# Minibinder variants against bovine Fanconi anemia core complex-associated protein 24

The target is Fanconi anemia core complex-associated protein 24 from Bos taurus.

Target sequence: MESNPPDSTGPMHVPFGHIVANEKWRGSQLAQGMQGKIKLVFEDGLTPVDFYLSSKSCILYITEAELVAGNGYRKRLVRVRNSNKLQGIVVVEKTQMSEQYFPAVQKFTVLDLGMVLLPVASQMEASCLIIQLVQEQTREPSKNPFLRKKRALVSEPALLRSVQQIPGVGKVKAPLLLQRFPSIQQLSNASLRELEAVVGPAAAQRIHAFFSQPR

Starting binder sequence: MIFEFTFRVRDPSGQLLQAVGQALVFVEGDFIKILYLFAITRPAGDKDGPTQDFVLLDKPVFVPRSDVGSEEKFIDVLKRIAYEKVKDRMARQ

This is the structural model for those sequences.
Amino acid sequence: MESNPPDSTGPMHVPFGHIVANEKWRGSQLAQGMQGKIKLVFEDGLTPVDFYLSSKSCILYITEAELVAGNGYRKRLVRVRNSNKLQGIVVVEKTQMSEQYFPAVQKFTVLDLGMVLLPVASQMEASCLIIQLVQEQTREPSKNPFLRKKRALVSEPALLRSVQQIPGVGKVKAPLLLQRFPSIQQLSNASLRELEAVVGPAAAQRIHAFFSQPR
Amino acid sequence: MIFEFTFRVRDPSGQLLQAVGQALVFVEGDFIKILYLFAITRPAGDKDGPTQDFVLLDKPVFVPRSDVGSEEKFIDVLKRIAYEKVKDRMARQ
């Protein structure tokens, strides 16, 4: 009976700026996509966990093959949900081959277990997503949008200041953009050509890329 | 940041549905970027009833940080966006 080895979901030490990865991911496209951008430490004995992002947060990764093979992934999810001290984020490969199974995994994961489920189309997309999750967890408290102190009274509107934070946009370009695109909704939906009409091609490309970041 | 929330919505036939929403949110400079927004519905009061899932964003949504004052108010924004998008999706089915 191999249903319950000693619980390995206790506090894991994850060095700052690192992910502790299950050894089975060594050499994978997923691991390769993260290397060079974040430091991986590979460890044995992490099952049911695929990646630890911190001592309190982990990834449970459901591959296309695992999803197509049946409901075997459910045991791993239940073990992490039952931990109480470890928040599991479930990442699932939703592809043409696996999408017919997605409603069942979503119902089980979200409705039955109350866990977070994030679909990805590929291991490359997943690598980008996991890196972002780690970066967000290590963000300084002063940059938390809900801990920001009372907005300082400044001479320029808050929208103008926010637009100046877009890469390639400074004090000169921001008013020009807002003259043509008076709201964030309009600016974020602007085509590359519309942006080029207001700013130079290099700035237009950076602005368009900022608002068009892939999922 | 990951947000979970619930809301209720009526389908075009008038049936009341219970929805669970989930959002993945990042900070991008002076903006809050909603990268993923999902909902799954089932008939209210019927835990065994049929479910329907919705992937609600085809691209990220940006909200200026100045437009939100608290986490609680931001969750209300997420609920409103999810509610409207689910209604629109069901109306177009």

All structures are generated by computer, and every effect on binding is predicted from them rather than measured.

## Binder strand 3 and the preceding loop

The first mutant is D30W+Y36R+S70W. Binder Asp30, in a loop, forms a salt bridge with target Arg148, Tyr36 on strand 3 hydrogen-bonds to target Glu125, and loop residue Ser70 grazes target Phe146. Against the starting parent sequence, the mutant ties on predicted affinity. Arg36 pairs with Glu125 and bonds to the target Pro119 backbone, Trp70 meets target Lys149, and Trp30 gives up the salt bridge. Gains and losses may cancel.

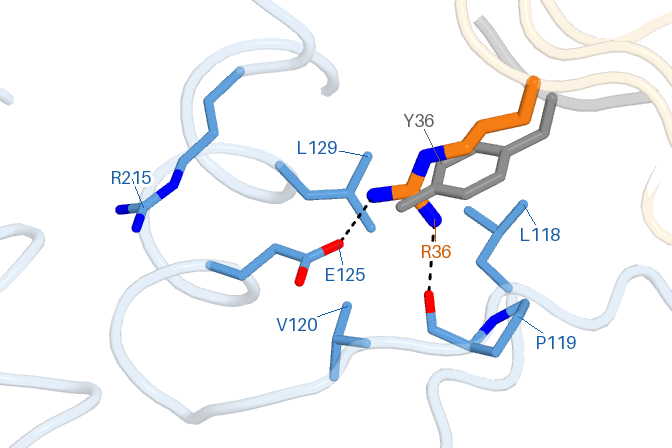
Y36R near target Pro119, Glu125 and Leu129, with the old side chain gray, the new one orange and target residues blue. Here and below, any dashes link polar atoms that lie close in one sampled model; the text follows the consensus of the predictions, so the two can differ.

E4V+V25H+D30T replaces the same aspartate and two residues on strands 1 and 2 with little or no target contact. Predicted engagement of the target persists essentially unchanged. Thr30 hydrogen-bonds to target Ser162, perhaps offsetting the lost salt bridge.

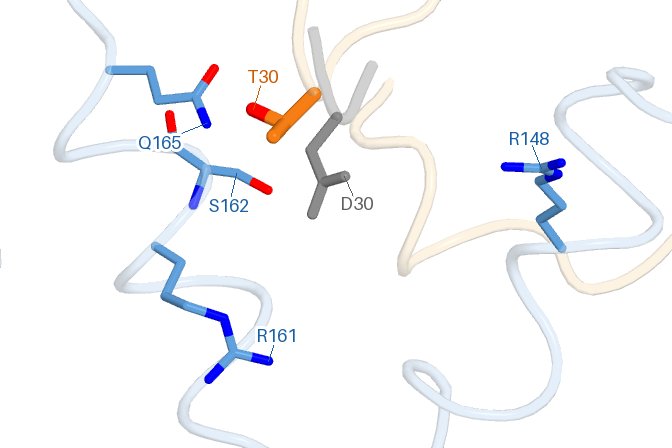
D30T with target Arg148, Ser162 and Gln165.

I32F+Y36Q+S66A changes Tyr36, strand 3 residue Ile32 against target Pro145 and Phe146, and loop residue Ser66 near target Ala158. Predicted affinity improves, and this mutant becomes the parent sequence. Phe32 keeps both partners, while Gln36 rests against target Pro119 and bonds to its backbone. The larger ring or the new bond may help, but neither is isolated, and Arg36 makes a similar bond in a mutant that only ties.

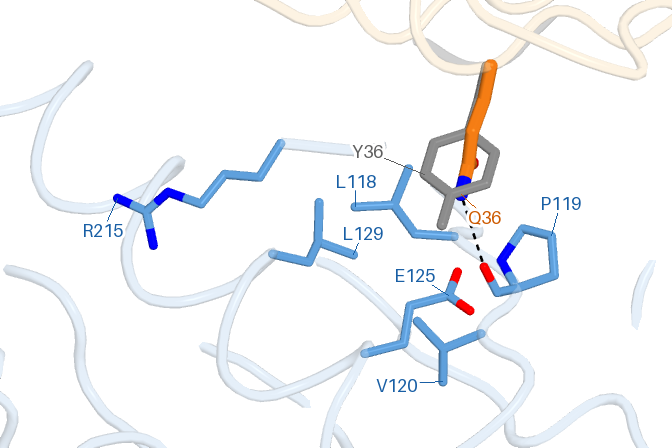
Y36Q with target Leu118, Pro119 and Glu125.

## Nonpolar contacts and their neighbours

F38W+I40L alters two strand 3 residues that lie against target Gln106 and Val110, with Ile40 also reaching target Leu111. The mutant ties with the parent sequence on computed affinity. Trp38 retains Val110, and Leu40 retains Gln106 and Leu111, so this helix probably stays similarly covered.

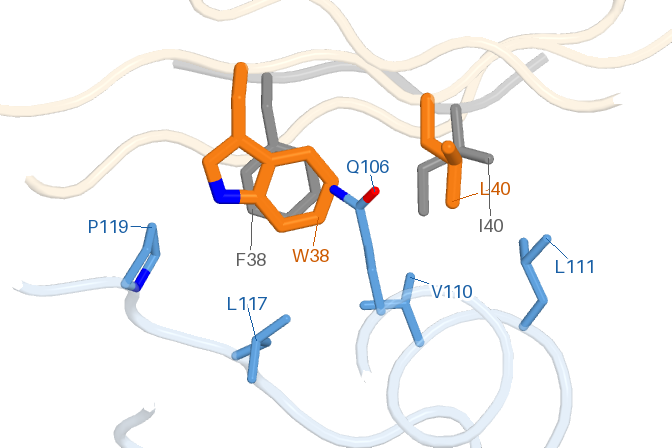
F38W+I40L with target Gln106, Val110 and Leu111.

F32I+F62L+V68Y reverts position 32 and changes loop residue Val68, both beside target Phe146. It also replaces Phe62 on strand 5, which touches target Phe210 and Phe211. Modelled engagement wanes. Ile32 loses target Pro145 and Leu62 loses Phe211, although Tyr68 adds a backbone hydrogen bond to Phe146. Removing two rings plausibly loosens the fit, but the effects cannot be separated.

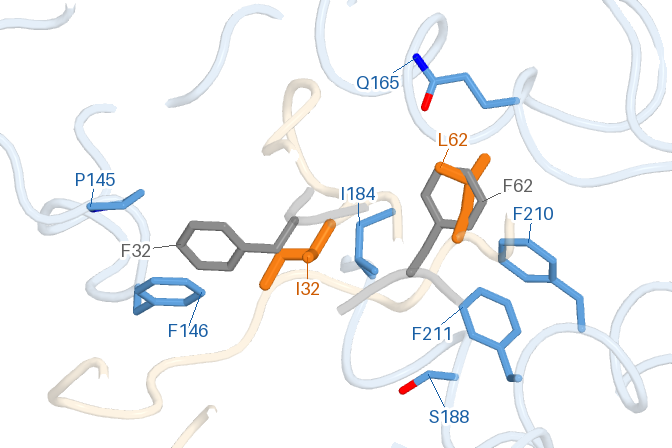
F32I+F62L with target Pro145, Phe146, Phe210 and Phe211.

F31I+K33N+I40L lies wholly on strand 3. Phe31 sits among target Ser162, Ile166, Ile184 and Phe210, Lys33 bonds to the target backbone at Gln213 and Arg215, and Ile40 covers the helix around target Val110. Predicted affinity is retained. Ile31 now meets target Leu176, Ala197 and Val198, and Asn33 also meets Ala197, suggesting that this part of the modelled interface rearranges.

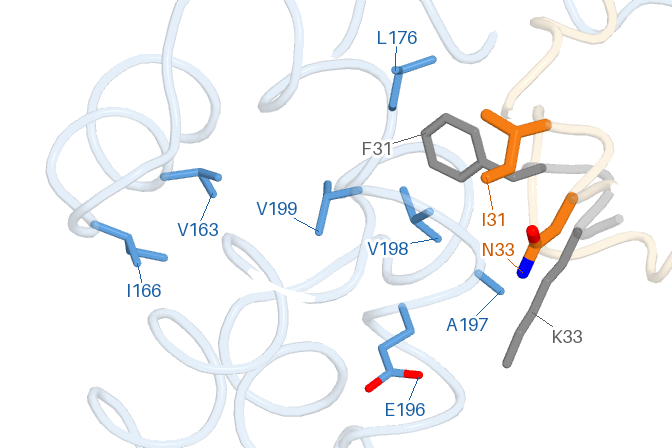
F31I+K33N with target Leu176, Ala197 and Val198.

V27S+E28M+A66E changes strand 2 residues Val27 and Glu28, which touch target Pro145 and Phe210 respectively, and the peripheral Ala66. Computed engagement holds steady. Met28 keeps Phe210 and adds backbone hydrogen bonds to target Ser162 and Gln165, possibly balancing the fainter contacts of Ser27. Glu66 finds no lasting partner.

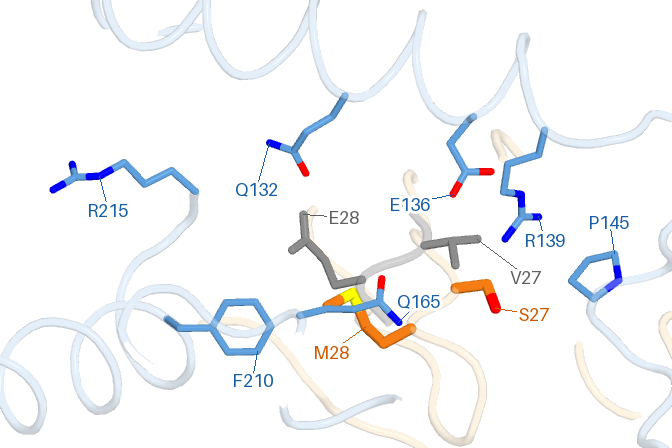
V27S+E28M with target Pro145, Gln165 and Phe210.

L24M+F62W replaces strand 2 residue Leu24, against target Leu118, and Phe62, against target Phe210 and Phe211. The mutant loses heavily to the parent sequence on predicted affinity. Met24 adds target Leu129 and Leu133, and Trp62 adds target Ile184 and Ser188, but binder Pro64 loses Ile184 and binder Lys59 loses its bond to target Asn189. The bulkier indole may crowd out neighbouring contacts, though Met24 could also be responsible.

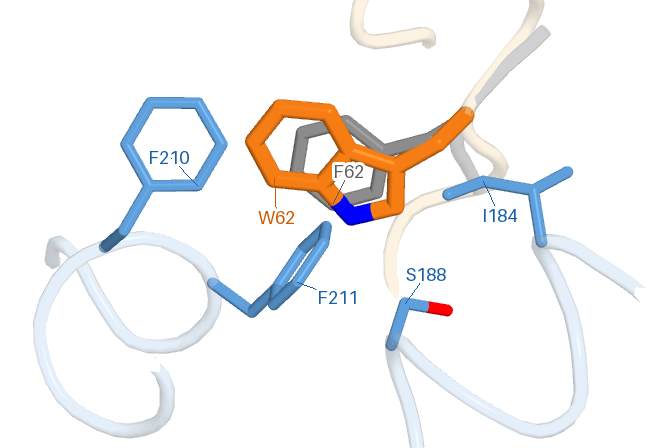
F62W with target Ile184, Ser188, Phe210 and Phe211.

F31K+A91E places charges at Phe31, beside target Ile166 and Ile184, and at Ala91, a binder helix residue outside the interface. Predicted engagement is about the same. Neither new side chain makes lasting contact with the target, so Phe31 appears dispensable. The contacts do not explain why.

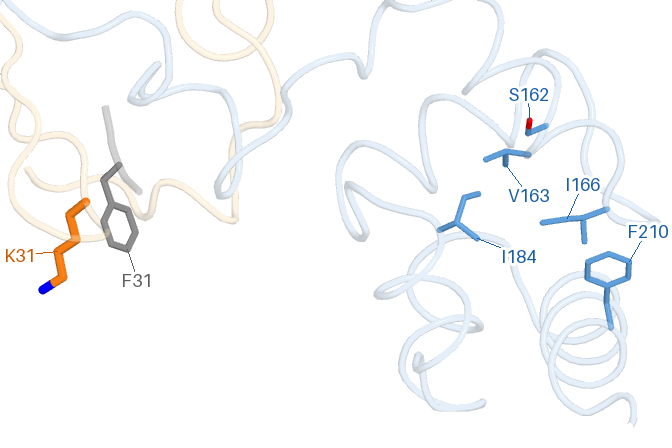
F31K with target Ser162, Ile166, Ile184 and Phe210.

## The target segment from Leu111 to Pro119

R42Y replaces a strand 3 arginine that only brushes target Leu111. Expected affinity stays at the level of the parent sequence. Tyr42 settles against Leu111, but this apparently peripheral contact brings no net benefit.

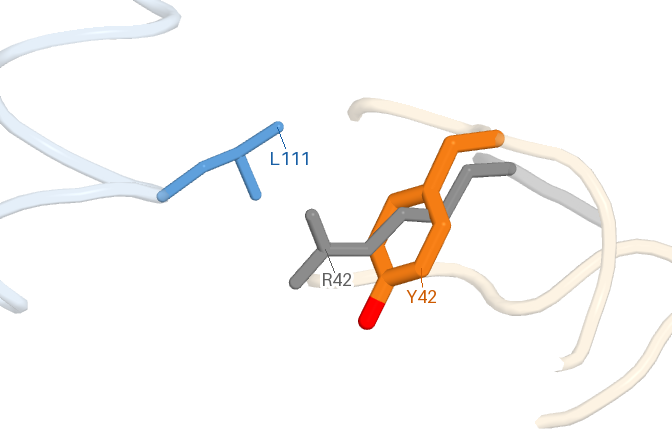
R42Y with target Leu111.

Q36I replaces the binder glutamine that bonds to the target Pro119 backbone. Against the parent sequence, the mutant loses by a wide margin on predicted affinity. Ile36 makes no stable contact, and binder Gln22 also loses its bond to the target Leu117 backbone. An isoleucine side chain cannot hydrogen-bond, which probably leaves this target strand without the polar partner it needs.

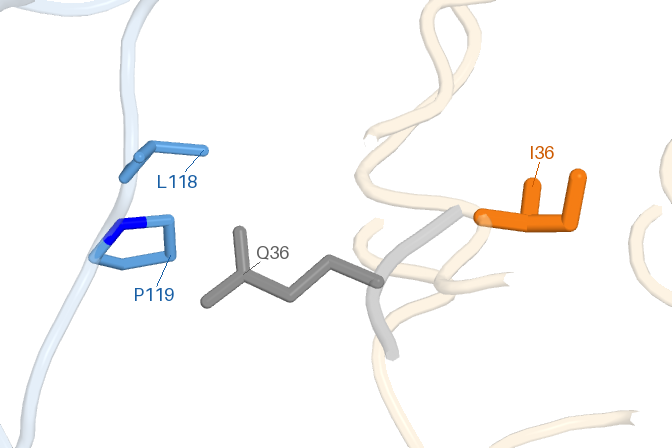
Q36I with target Leu118 and Pro119.

Q22M+K33E changes two side chains that bond to the target backbone: Gln22 on strand 2 at Leu117, and Lys33 at Gln213 and Arg215. Modelled engagement wanes sharply. Met22 lies against target Val110, Val116 and Leu117, and Glu33 forms a salt bridge with Arg215. These contacts seem poor replacements for the hydrogen bonds, although either substitution could dominate.

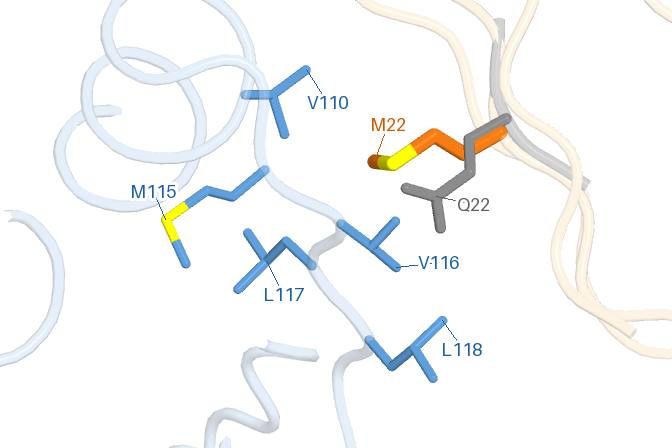
Q22M with target Val110, Val116 and Leu117.

## The target helix around Gln106 and Val110

D53S+D58E changes Asp53 on strand 4, which skims target Phe102, Pro103 and Gln106, and loop residue Asp58, which has no regular partner. Predicted affinity improves, and both substitutions join the parent sequence. Ser53 hydrogen-bonds to Gln106 while Glu58 remains out of contact, making the small, neutral serine the likelier contributor, though it is not tested alone.

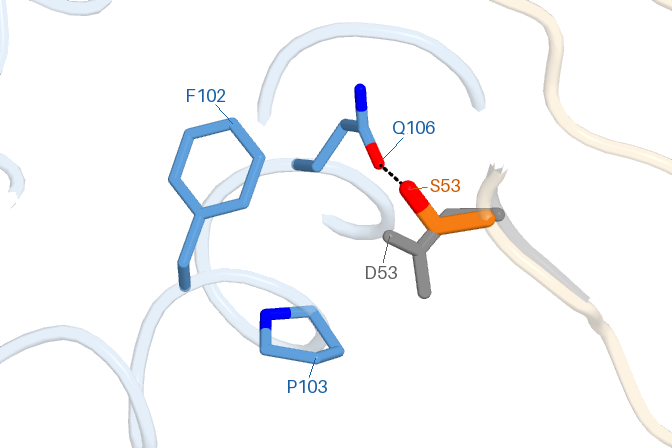
D53S with target Phe102, Pro103 and Gln106.

F38T removes the strand 3 ring that rests on target Gln106 and Val110. The mutant wins on predicted affinity and becomes the parent sequence. Thr38 touches target Pro119, and binder Val20 and Gln22 now reach Val110. A small, beta-branched residue suits a strand and may let the surfaces approach more closely than phenylalanine or tryptophan does.

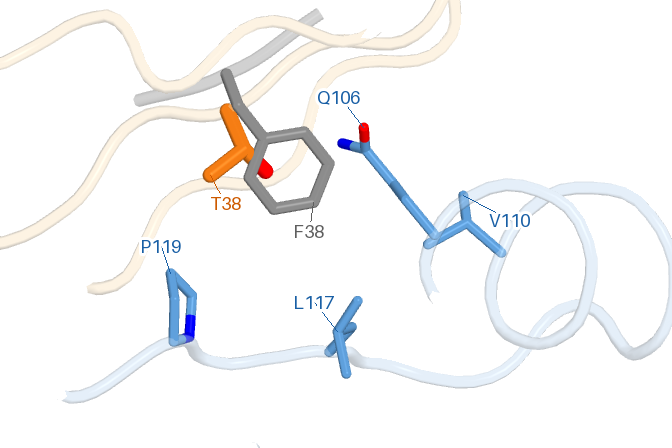
F38T with target Gln106, Val110 and Pro119.

Q22W+R42M+E71V replaces Gln22, now bonded to the target backbone at Met115 and Leu117, along with Arg42 against target Leu111 and helix residue Glu71 against target Phe146. Computed engagement weakens, and the parent sequence stands. Met42 and Val71 keep those partners, whereas Trp22 touches target Val110 and Val116 without the backbone bonds. As with Met22, their loss is a plausible cause.

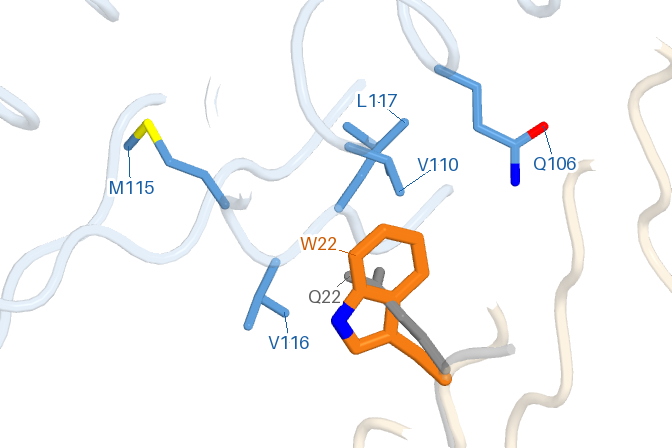
Q22W with target Val110, Met115, Val116 and Leu117.

## The whole interface

The best design carries I32F+Y36Q+F38T+D53S+D58E+S66A. It is predicted to bind far better than the starting binder, and its interface is modelled with confidence.

Final binder sequence: MIFEFTFRVRDPSGQLLQAVGQALVFVEGDFFKILQLTAITRPAGDKDGPTQSFVLLEKPVFVPRADVGSEEKFIDVLKRIAYEKVKDRMARQ

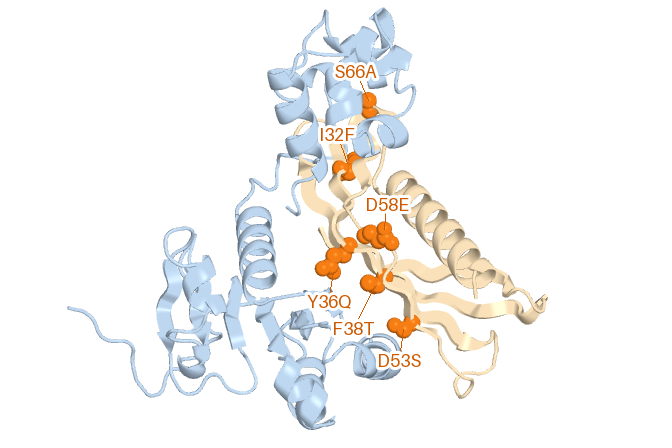
The final complex, with the target pale blue, the binder pale orange and side chains that differ from the start as orange spheres.

The predictions favor a binder sheet that offers hydrogen bonds to the target backbone from Met115 to Pro119. Glutamine serves at binder positions 22 and 36, with the more direct evidence at 36. Near the target Gln106 helix, they favor small polar residues: threonine at 38 and probably serine at 53, alongside an aliphatic residue at 40. Phenylalanine appears to suit position 32, against target Pro145 and Phe146, and position 62, against target Phe210 and Phe211, although both preferences rest on combined substitutions.

Binder positions 30, 31 and 42 can tolerate quite different side chains. The predictions argue against nonpolar replacements at 22 and 36 and, more tentatively, against shrinking or enlarging Phe62. Added nonpolar contact is not expected to help where it displaces hydrogen bonds to the target strand.